The surface this binder covers on the ferric uptake regulation protein of Gammaproteobacteria is made of the N-terminal helix, two later helical stretches and their adjoining loops. It mixes hydrophobic, polar and charged side chains.

Target sequence: MDAKLSFRQQVIDKLTDHNITATKQRVEIGLCLFDCDQHVTADQLQERVNKSGGEASKATIYNTLGLFAKKGLLREVVIDPTKLVYDTNTSTHHHIYNLDSGELQDITAGEVGLNKLPELGENLEVEDVDIIIRVRNKD

The binder is a nanobody (VHH) of 117 residues, which starts as: QVQLQESGGGLVQAGGSLRLSCAASGSDFGIKAAGWYRQAPGKQRELVAVIIPRSTKYADSVKGRFTISRDNAKNTVYLQMDSLRPEDTAVYYCNAAFSLISDEEYWGQGTQVTVSS

In silico complex, binder last:
């Protein structure tokens, strides 16, 4: 039994379960995304796909990540106005961003929360709350 | 150039244990998928165990007795074989892939496991 075919099928099933046609390129991108829990930019993902033997243009990567996020396979995390990070953990959670390293890590559930929200107006409801703790390395 | 080096085989009495190792060298990437296969004289090679991202699978004949694992820092895959039986006697082969996208797979040279009664 070919071990790689088993994981490839798991990725195909994940795509089809979220109503995404499992094209060759989408499957190859999924193989690099869903092998572990990770945070990734489009540029990082393009590099991983191309080094792994795939071929994906920048446009293909951006379009596929956008589709996966729209269909609920990824969560978009906006940390830096100039870049977007995609998180394979789609549950609502919070992050620590290291300004020196550029690394993003998940906060363990229950370690952070808000005591109070401001008044939002009568016709608004909270959709989501993202807490980002920005840190630097100590000297 | 990629090479897989198997070790840990040998002669053992029934009920004993062995741990096989499969160490990878010559790849810029870590092992992404791996398996152990075995071939007894006069029989076809059969799958024993496989490890892929987030999952392991075993042949029914070894479930509960054998455990596949890996150490990413050492780029090595292991097969812990407990409660060995004479029918486990075979040459054991490691198979590994360093990309989940490409078709390339690599095989080790094989290591003999002999289980005496």
């Amino acid at each position: 039994m070919d071990a790689k075919l088993s994981f490839r099928q798991q990725v195909i099933d994940k795509l089809t379960d979220h109503n995404i046609t499992a094209t060759k390129q989408r499957v190859e991108i999924g193989l690099c995304l869903f092998d572990c829990d990770q945070h990734v930019t489009a540029d990082q993902l393009q590099e991983r796909v191309n080094k792994s033997g795939g071929e994906a243009s920048k446009a293909t990567i951006y379009n596929t990540l956008g589709l996966f996020a729209k269909k609920g396979l990824l969560r978009e995390v906006v940390i830096d106005p100039t870049k977007l990070v995609y998180d394979t953990n789609t549950s609502t959670h919070h992050h620590i961003y290291n300004l020196d390293s550029g690394e993003l890590q998940d906060i363990t559930a229950g370690e952070v929360g808000l005591n109070k929200l401001p008044e939002l107006g009568e016709n608004l409801e909270v959709e989501d709350v993202d807490i980002i703790i920005r840190v630097r390395n100590k000297d | 150039q990629v090479q897989l080096q198997e070790s840990g085989g040998g002669l053992v009495q029934a009920g004993g244990s062995l741990r096989l190792s499969c160490a990878a060298s010559g790849s810029d990437f870590g092992i992404k998928a791996a398996g152990w296969y075995r071939q007894a004289p006069g029989k076809q090679r059969e799958l024993v165990a496989v490890i892929i991202p987030r999952s392991t699978k075993y042949a029914d004949s070894v479930k509960g007795r054998f455990t596949i694992s890996r150490d990413n820092a050492k780029n090595t895959v292991y097969l812990q074989m407990d409660s060995l039986r004479p029918e486990d006697t075979a040459v054991y082969y490691c198979n590994a892939a360093f990309s989940l996208i490409s078709d390339e797979e690599y095989w080790g040279q094989g290591t003999q496991v002999t289980v005496s009664s």

All structures and binding changes described here are computational predictions, not experimental observations. Each design is compared with the parent sequence, meaning the best one so far. Residues are numbered sequentially along each chain, not by an antibody scheme.

In the binder's CDR1, F29 rests against target K51. Would F to E at position 29 hurt binding?

Result: No, likely no real effect, and the parent sequence stays. E29 still lies against K51. Placing an acid beside this lysine brings no evident gain, and the aromatic ring seems dispensable.

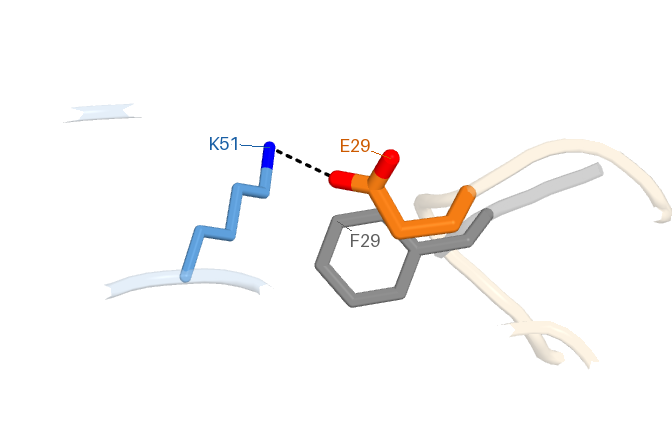
F to E at position 29 beside target K51, with the old side chain gray, the new one orange and target residues blue. Only one of the repeated predictions is pictured each time, with dashes for its possible hydrogen bonds; the text goes by what most predictions agree on, which may be fewer bonds.

R54 in CDR2 touches target C36, hydrogen bonds to the backbone of F34 and C36, and forms a salt bridge with D37. How does R to K at position 54 compare?

Result: Likely comparable to the parent sequence, so R54 remains. Lysine loses the backbone hydrogen bonds but keeps the C36 contact and the salt bridge, suggesting that the positive charge matters more.

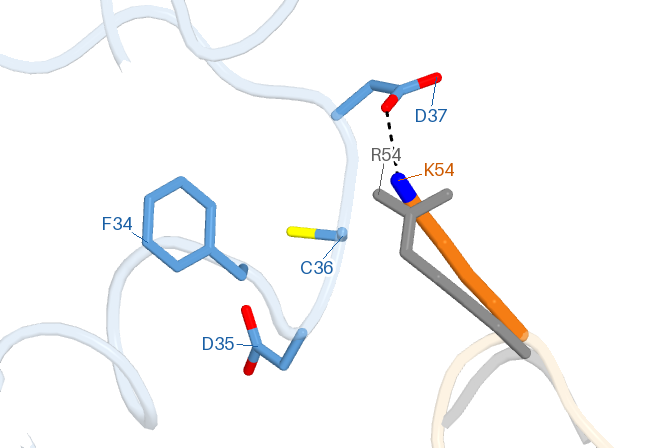
R to K at position 54, with target F34, D35, C36 and D37.

The binder's I52, also in CDR2, sits against A3, S6 and F7 of the target's first helix. What does I to F at position 52 do?

Result: Greatly reduced binding is predicted, and the mutation is dropped. The complex cannot be modelled reliably. The larger, rigid ring may not fit so close to the helix.

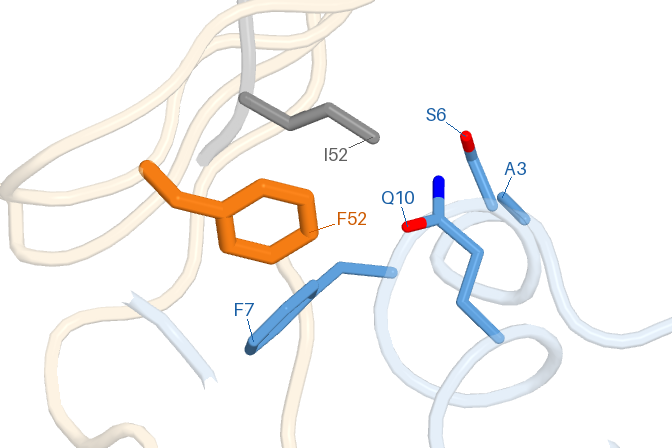
I to F at position 52, with target A3, S6, F7 and Q10.

L100 in CDR3 nestles against target F7 and L31. Would L to E at position 100 weaken the binder's hold?

Result: Yes, it is predicted to hurt badly, so leucine stays. No dependable binding arrangement emerges, probably because burying a carboxylate against hydrophobic side chains costs it its water without supplying a partner.

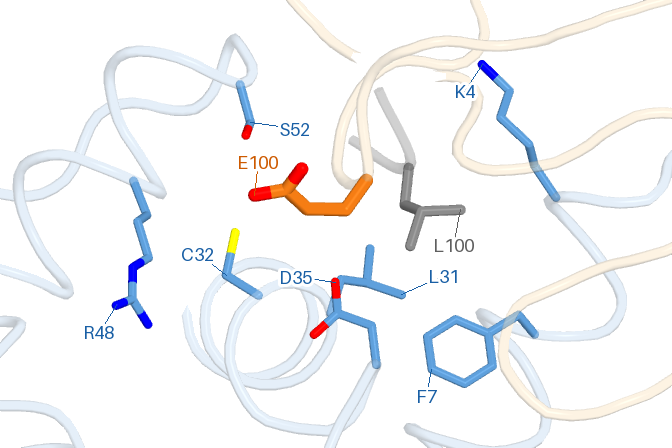
L to E at position 100, overlaid on the parent's pose, with target residues including F7, L31 and D35.

S55 in CDR2 only grazes target Q10. What is expected of S to N at position 55?

Result: Binding is likely comparable, and the parent sequence is unchanged. Asparagine grazes Q10 just as serine does, so either small polar residue appears acceptable here.

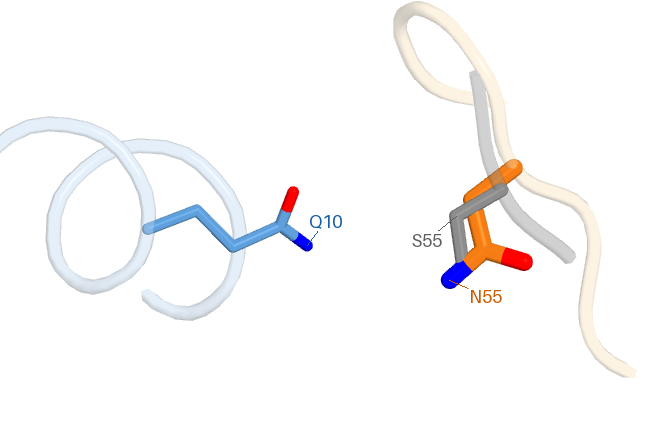
S to N at position 55, beside target Q10.

A33 in CDR1 makes only faint contact with target A3 and K4. What follows from A to I at position 33?

Result: Essentially unaltered binding is predicted, and the mutation is not kept. Isoleucine reaches target M1, A3 and K4, while the binder's A97 loses its contact with K4. The gain and loss may cancel.

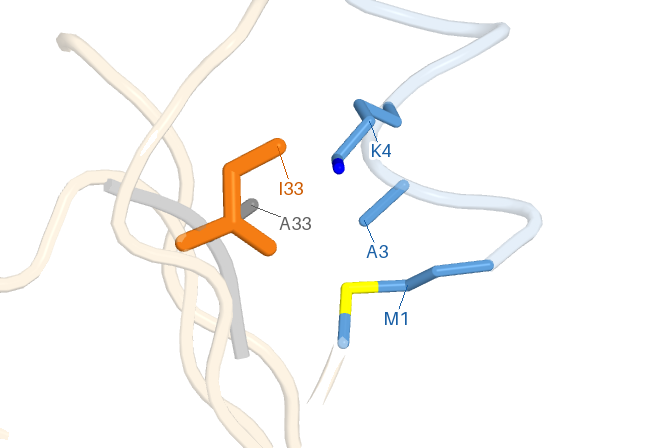
A to I at position 33, with target M1, A3 and K4.

I101 in CDR3 lies among target E28, L31, S52 and G54. Would I to Y at position 101 harm binding?

Result: Yes, a large loss is predicted, and isoleucine stays. The binder can no longer be placed with confidence. A site that accommodates a compact aliphatic group may lack room for tyrosine's ring and hydroxyl.

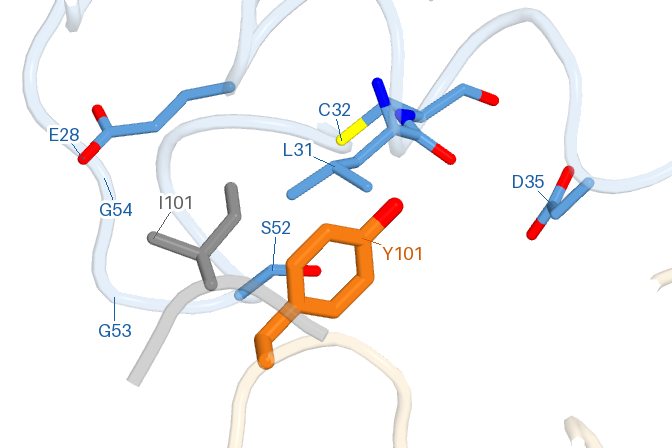
I to Y at position 101, with target residues including E28, L31, S52 and G54.

P53 in CDR2 leans on target F7 and D35. How does P to N at position 53 fare against the parent sequence?

Result: Binding is likely much impaired, with no trustworthy model of the complex, so proline remains. Its ring may both cover F7 and hold the loop in shape, jobs that a flexible polar residue would do poorly.

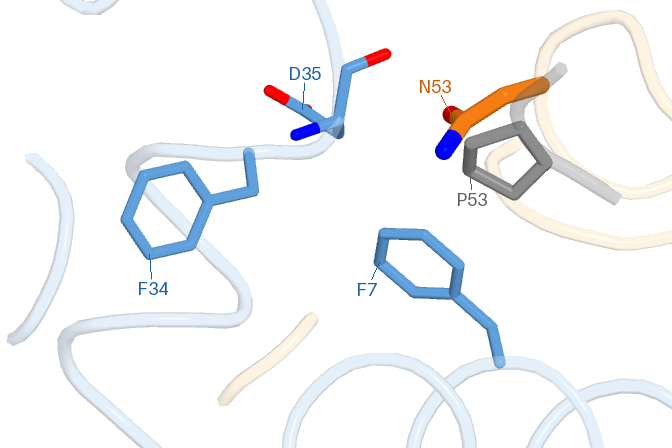
P to N at position 53, overlaid on the parent's pose, with target F7, F34 and D35.

The binder's I52 contacts target A3, S6 and F7. What is the consequence of I to N at position 52?

Result: Enhanced binding is predicted, and this design becomes the parent sequence. N52 keeps only the F7 contact, but other binder residues gain: A33 meets target A3, R54 meets F7, and S55 hydrogen bonds to Q10. A less bulky, polar side chain may let the surrounding loops settle against the helix.

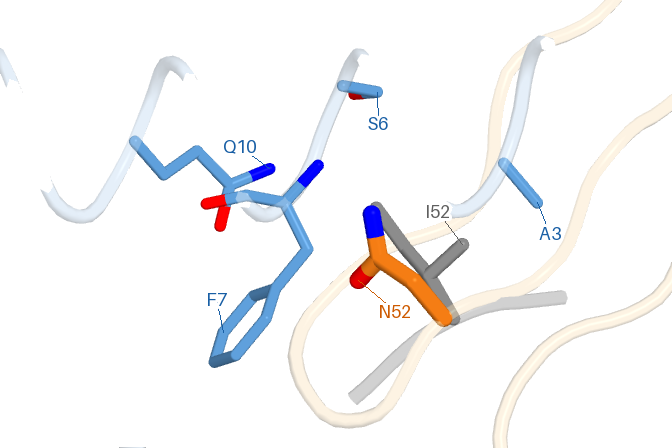
I to N at position 52, with target A3, S6, F7 and Q10.

With N52 beside it, the binder's P53 still touches target F7 and D35. Would P to N at position 53 hurt in this setting?

Result: Yes, it is predicted to hurt, and proline is retained. N53 touches and hydrogen bonds to D35, which the binder's L100 now also reaches, but position 53 loses F7. The new bond apparently cannot replace proline's packing or rigidity.

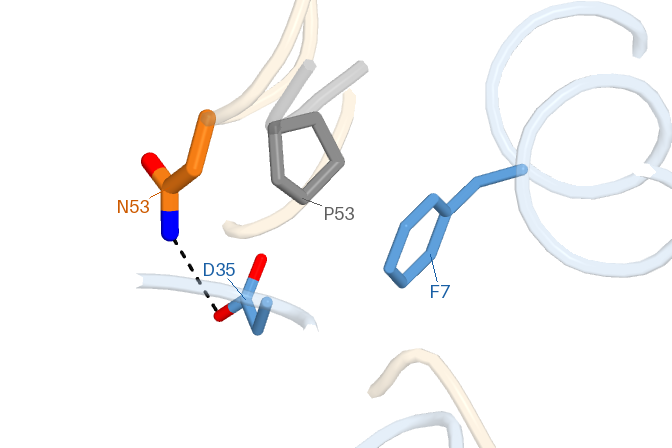
P to N at position 53, with target F7 and D35.

K57 in CDR2 has no consistent contact with the target. What is the expected outcome of K to I at position 57?

Result: Binding is likely improved, and I57 joins N52 in the parent sequence. Isoleucine merely brushes target S6, so the contacts do not explain the gain.

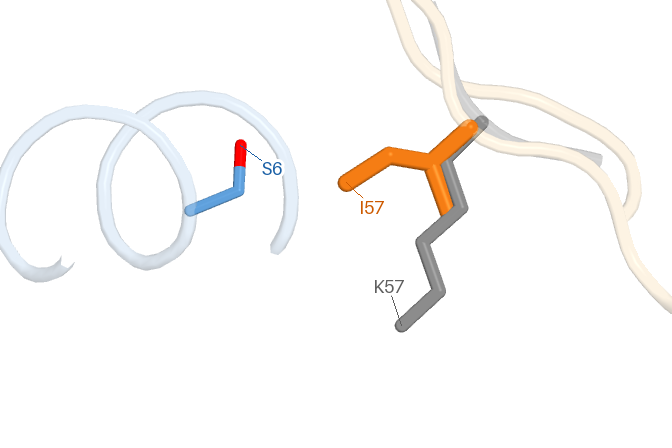
K to I at position 57, beside target S6.

The binder's R54 now touches target F7 and C36, hydrogen bonds to the F34 backbone and pairs with D37. What does R to P at position 54 mean for binding?

Result: Sharply reduced binding is predicted, and arginine stays. No reliable placement is found. Proline can supply neither the charge nor the hydrogen bond, and a second consecutive proline may distort the loop.

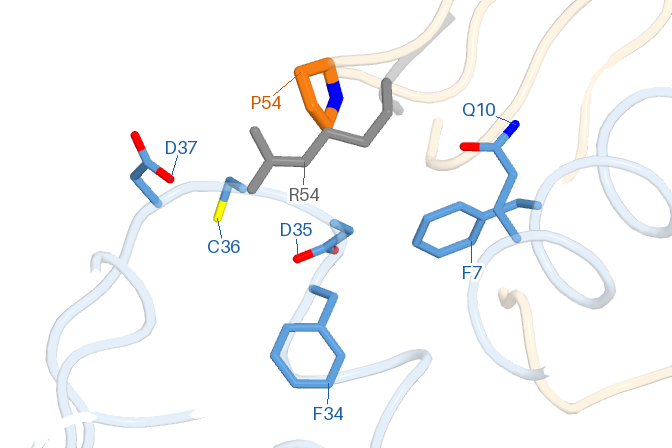
R to P at position 54, with target residues including F7, F34, C36 and D37.

A34 in CDR1 is just within reach of target M1 and A3. Would A to D at position 34 hurt how the binder sticks?

Result: Yes, it is predicted to hurt severely, and the mutation is discarded. The bound arrangement becomes uncertain. Alanine's slight contacts hardly explain this, but the position usually faces the nanobody's core, where a charge could disturb the fold.

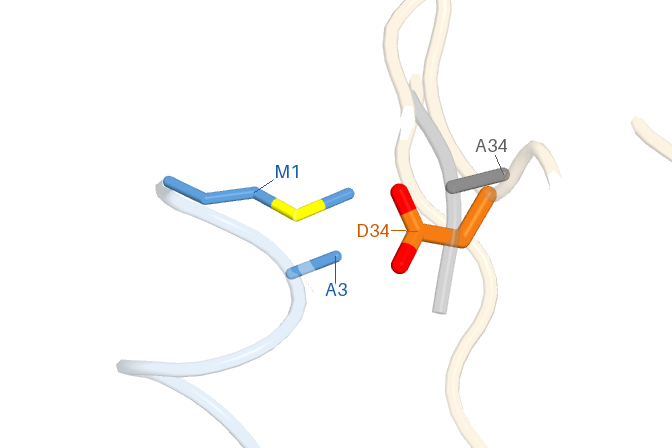
A to D at position 34, overlaid on the parent's pose, with target M1 and A3.

The binder's R54 engages target F7, C36, the F34 backbone and the charge of D37. How does R to Q at position 54 compare with the parent sequence?

Result: Binding is likely impaired, so R54 is kept. Glutamine preserves the F7 contact and the F34 hydrogen bond but loses C36 and the salt bridge. Since lysine is tolerated in the starting design, this points to the value of a long, positive side chain.

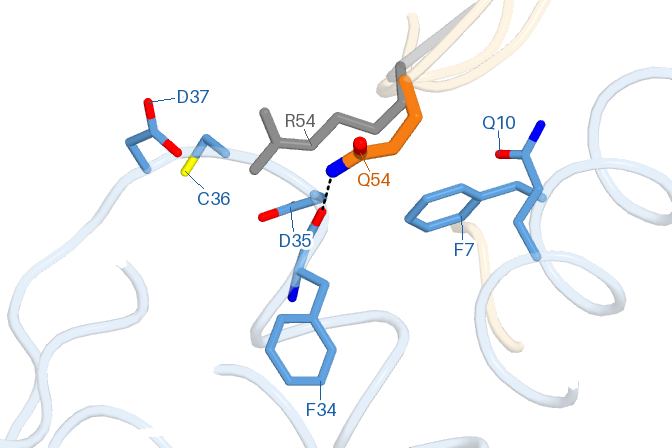
R to Q at position 54, with target residues including F7, F34, C36 and D37.

The binder's A33 now rests on target A3. What is the effect of A to F at position 33?

Result: Enhanced binding is predicted, and F33 enters the parent sequence. Its ring spans target M1, A3, K4 and F7. In CDR3, L100 trades F7 for target C32 and D35, and I101 gains a backbone-to-backbone hydrogen bond with S52. Reaching F7, which isoleucine does not do, may make the difference, although the two mutations are made in different parents.

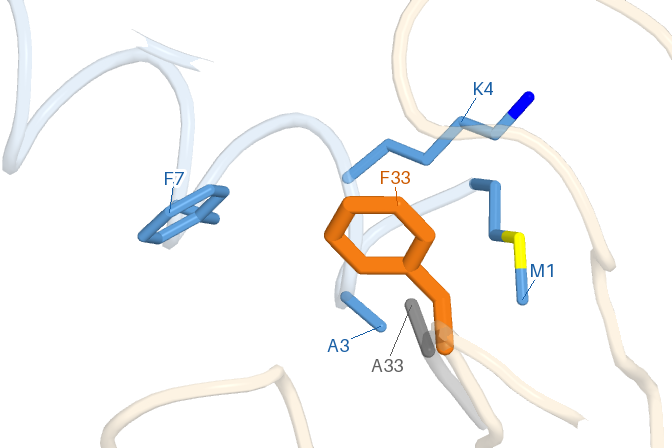
A to F at position 33, with target M1, A3, K4 and F7.

In this parent sequence, the binder's N52 hydrogen bonds to target S6 and touches F7. Would N to H at position 52 weaken binding?

Result: Yes, it is predicted to, and asparagine stays. Histidine keeps both interactions and adds packing against A3 and S6, while the binder's S99 gains a backbone hydrogen bond to K4. However, binder S55 loses its bond to target Q10, V50 loses D2 and A97 loses K4. The ring may be displacing its neighbours.

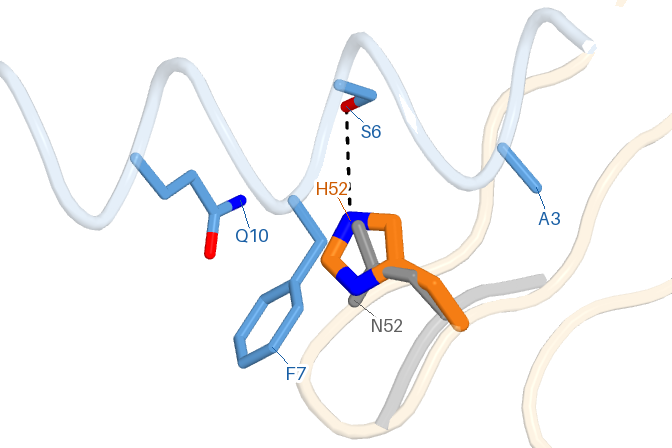
N to H at position 52, with target A3, S6, F7 and Q10.

The best design overall carries A to F at position 33, I to N at position 52 and K to I at position 57. It is predicted to bind far better than the starting design, and its interface is modelled with confidence.

Its sequence: QVQLQESGGGLVQAGGSLRLSCAASGSDFGIKFAGWYRQAPGKQRELVAVINPRSTIYADSVKGRFTISRDNAKNTVYLQMDSLRPEDTAVYYCNAAFSLISDEEYWGQGTQVTVSS

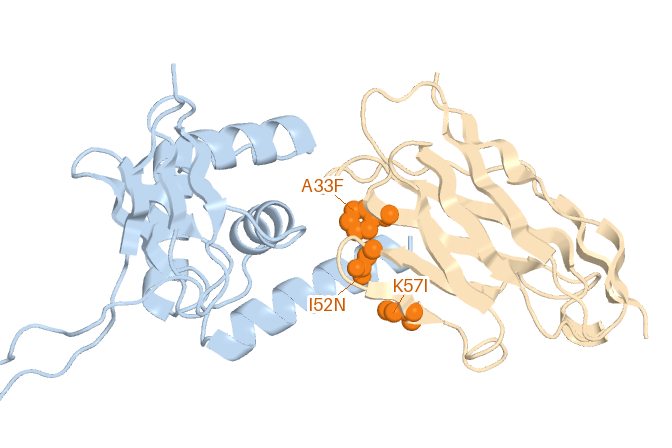
The whole final complex, with the target pale blue, the binder pale orange and the side chains that differ from the start as orange spheres.

What does this target want from a binder? The predictions favor a close fit around its first helix, especially F7, which binder positions 33, 52, 53 and 54 surround. They favor phenylalanine at 33, a compact polar asparagine at 52, proline at 53 and a long positive side chain at 54 to pair with target D37. In CDR3, they favor keeping aliphatic L100 and I101 against the patch around target L31, C32 and S52. Isoleucine is preferred to lysine at 57, for reasons that remain unclear. The final model also has framework Y37 hydrogen bonding to target D2 and the CDR3 backbone holding target K4, though no mutation tests these directly.

Binder positions 29 and 55 appear tolerant of the substitutions tried. The predictions argue against acids at 34 and 100, aromatic rings at 52 and 101, asparagine in place of P53, and loss of the positive charge at 54. They also favor judging the whole interface, since a residue can gain contacts while its neighbours lose theirs.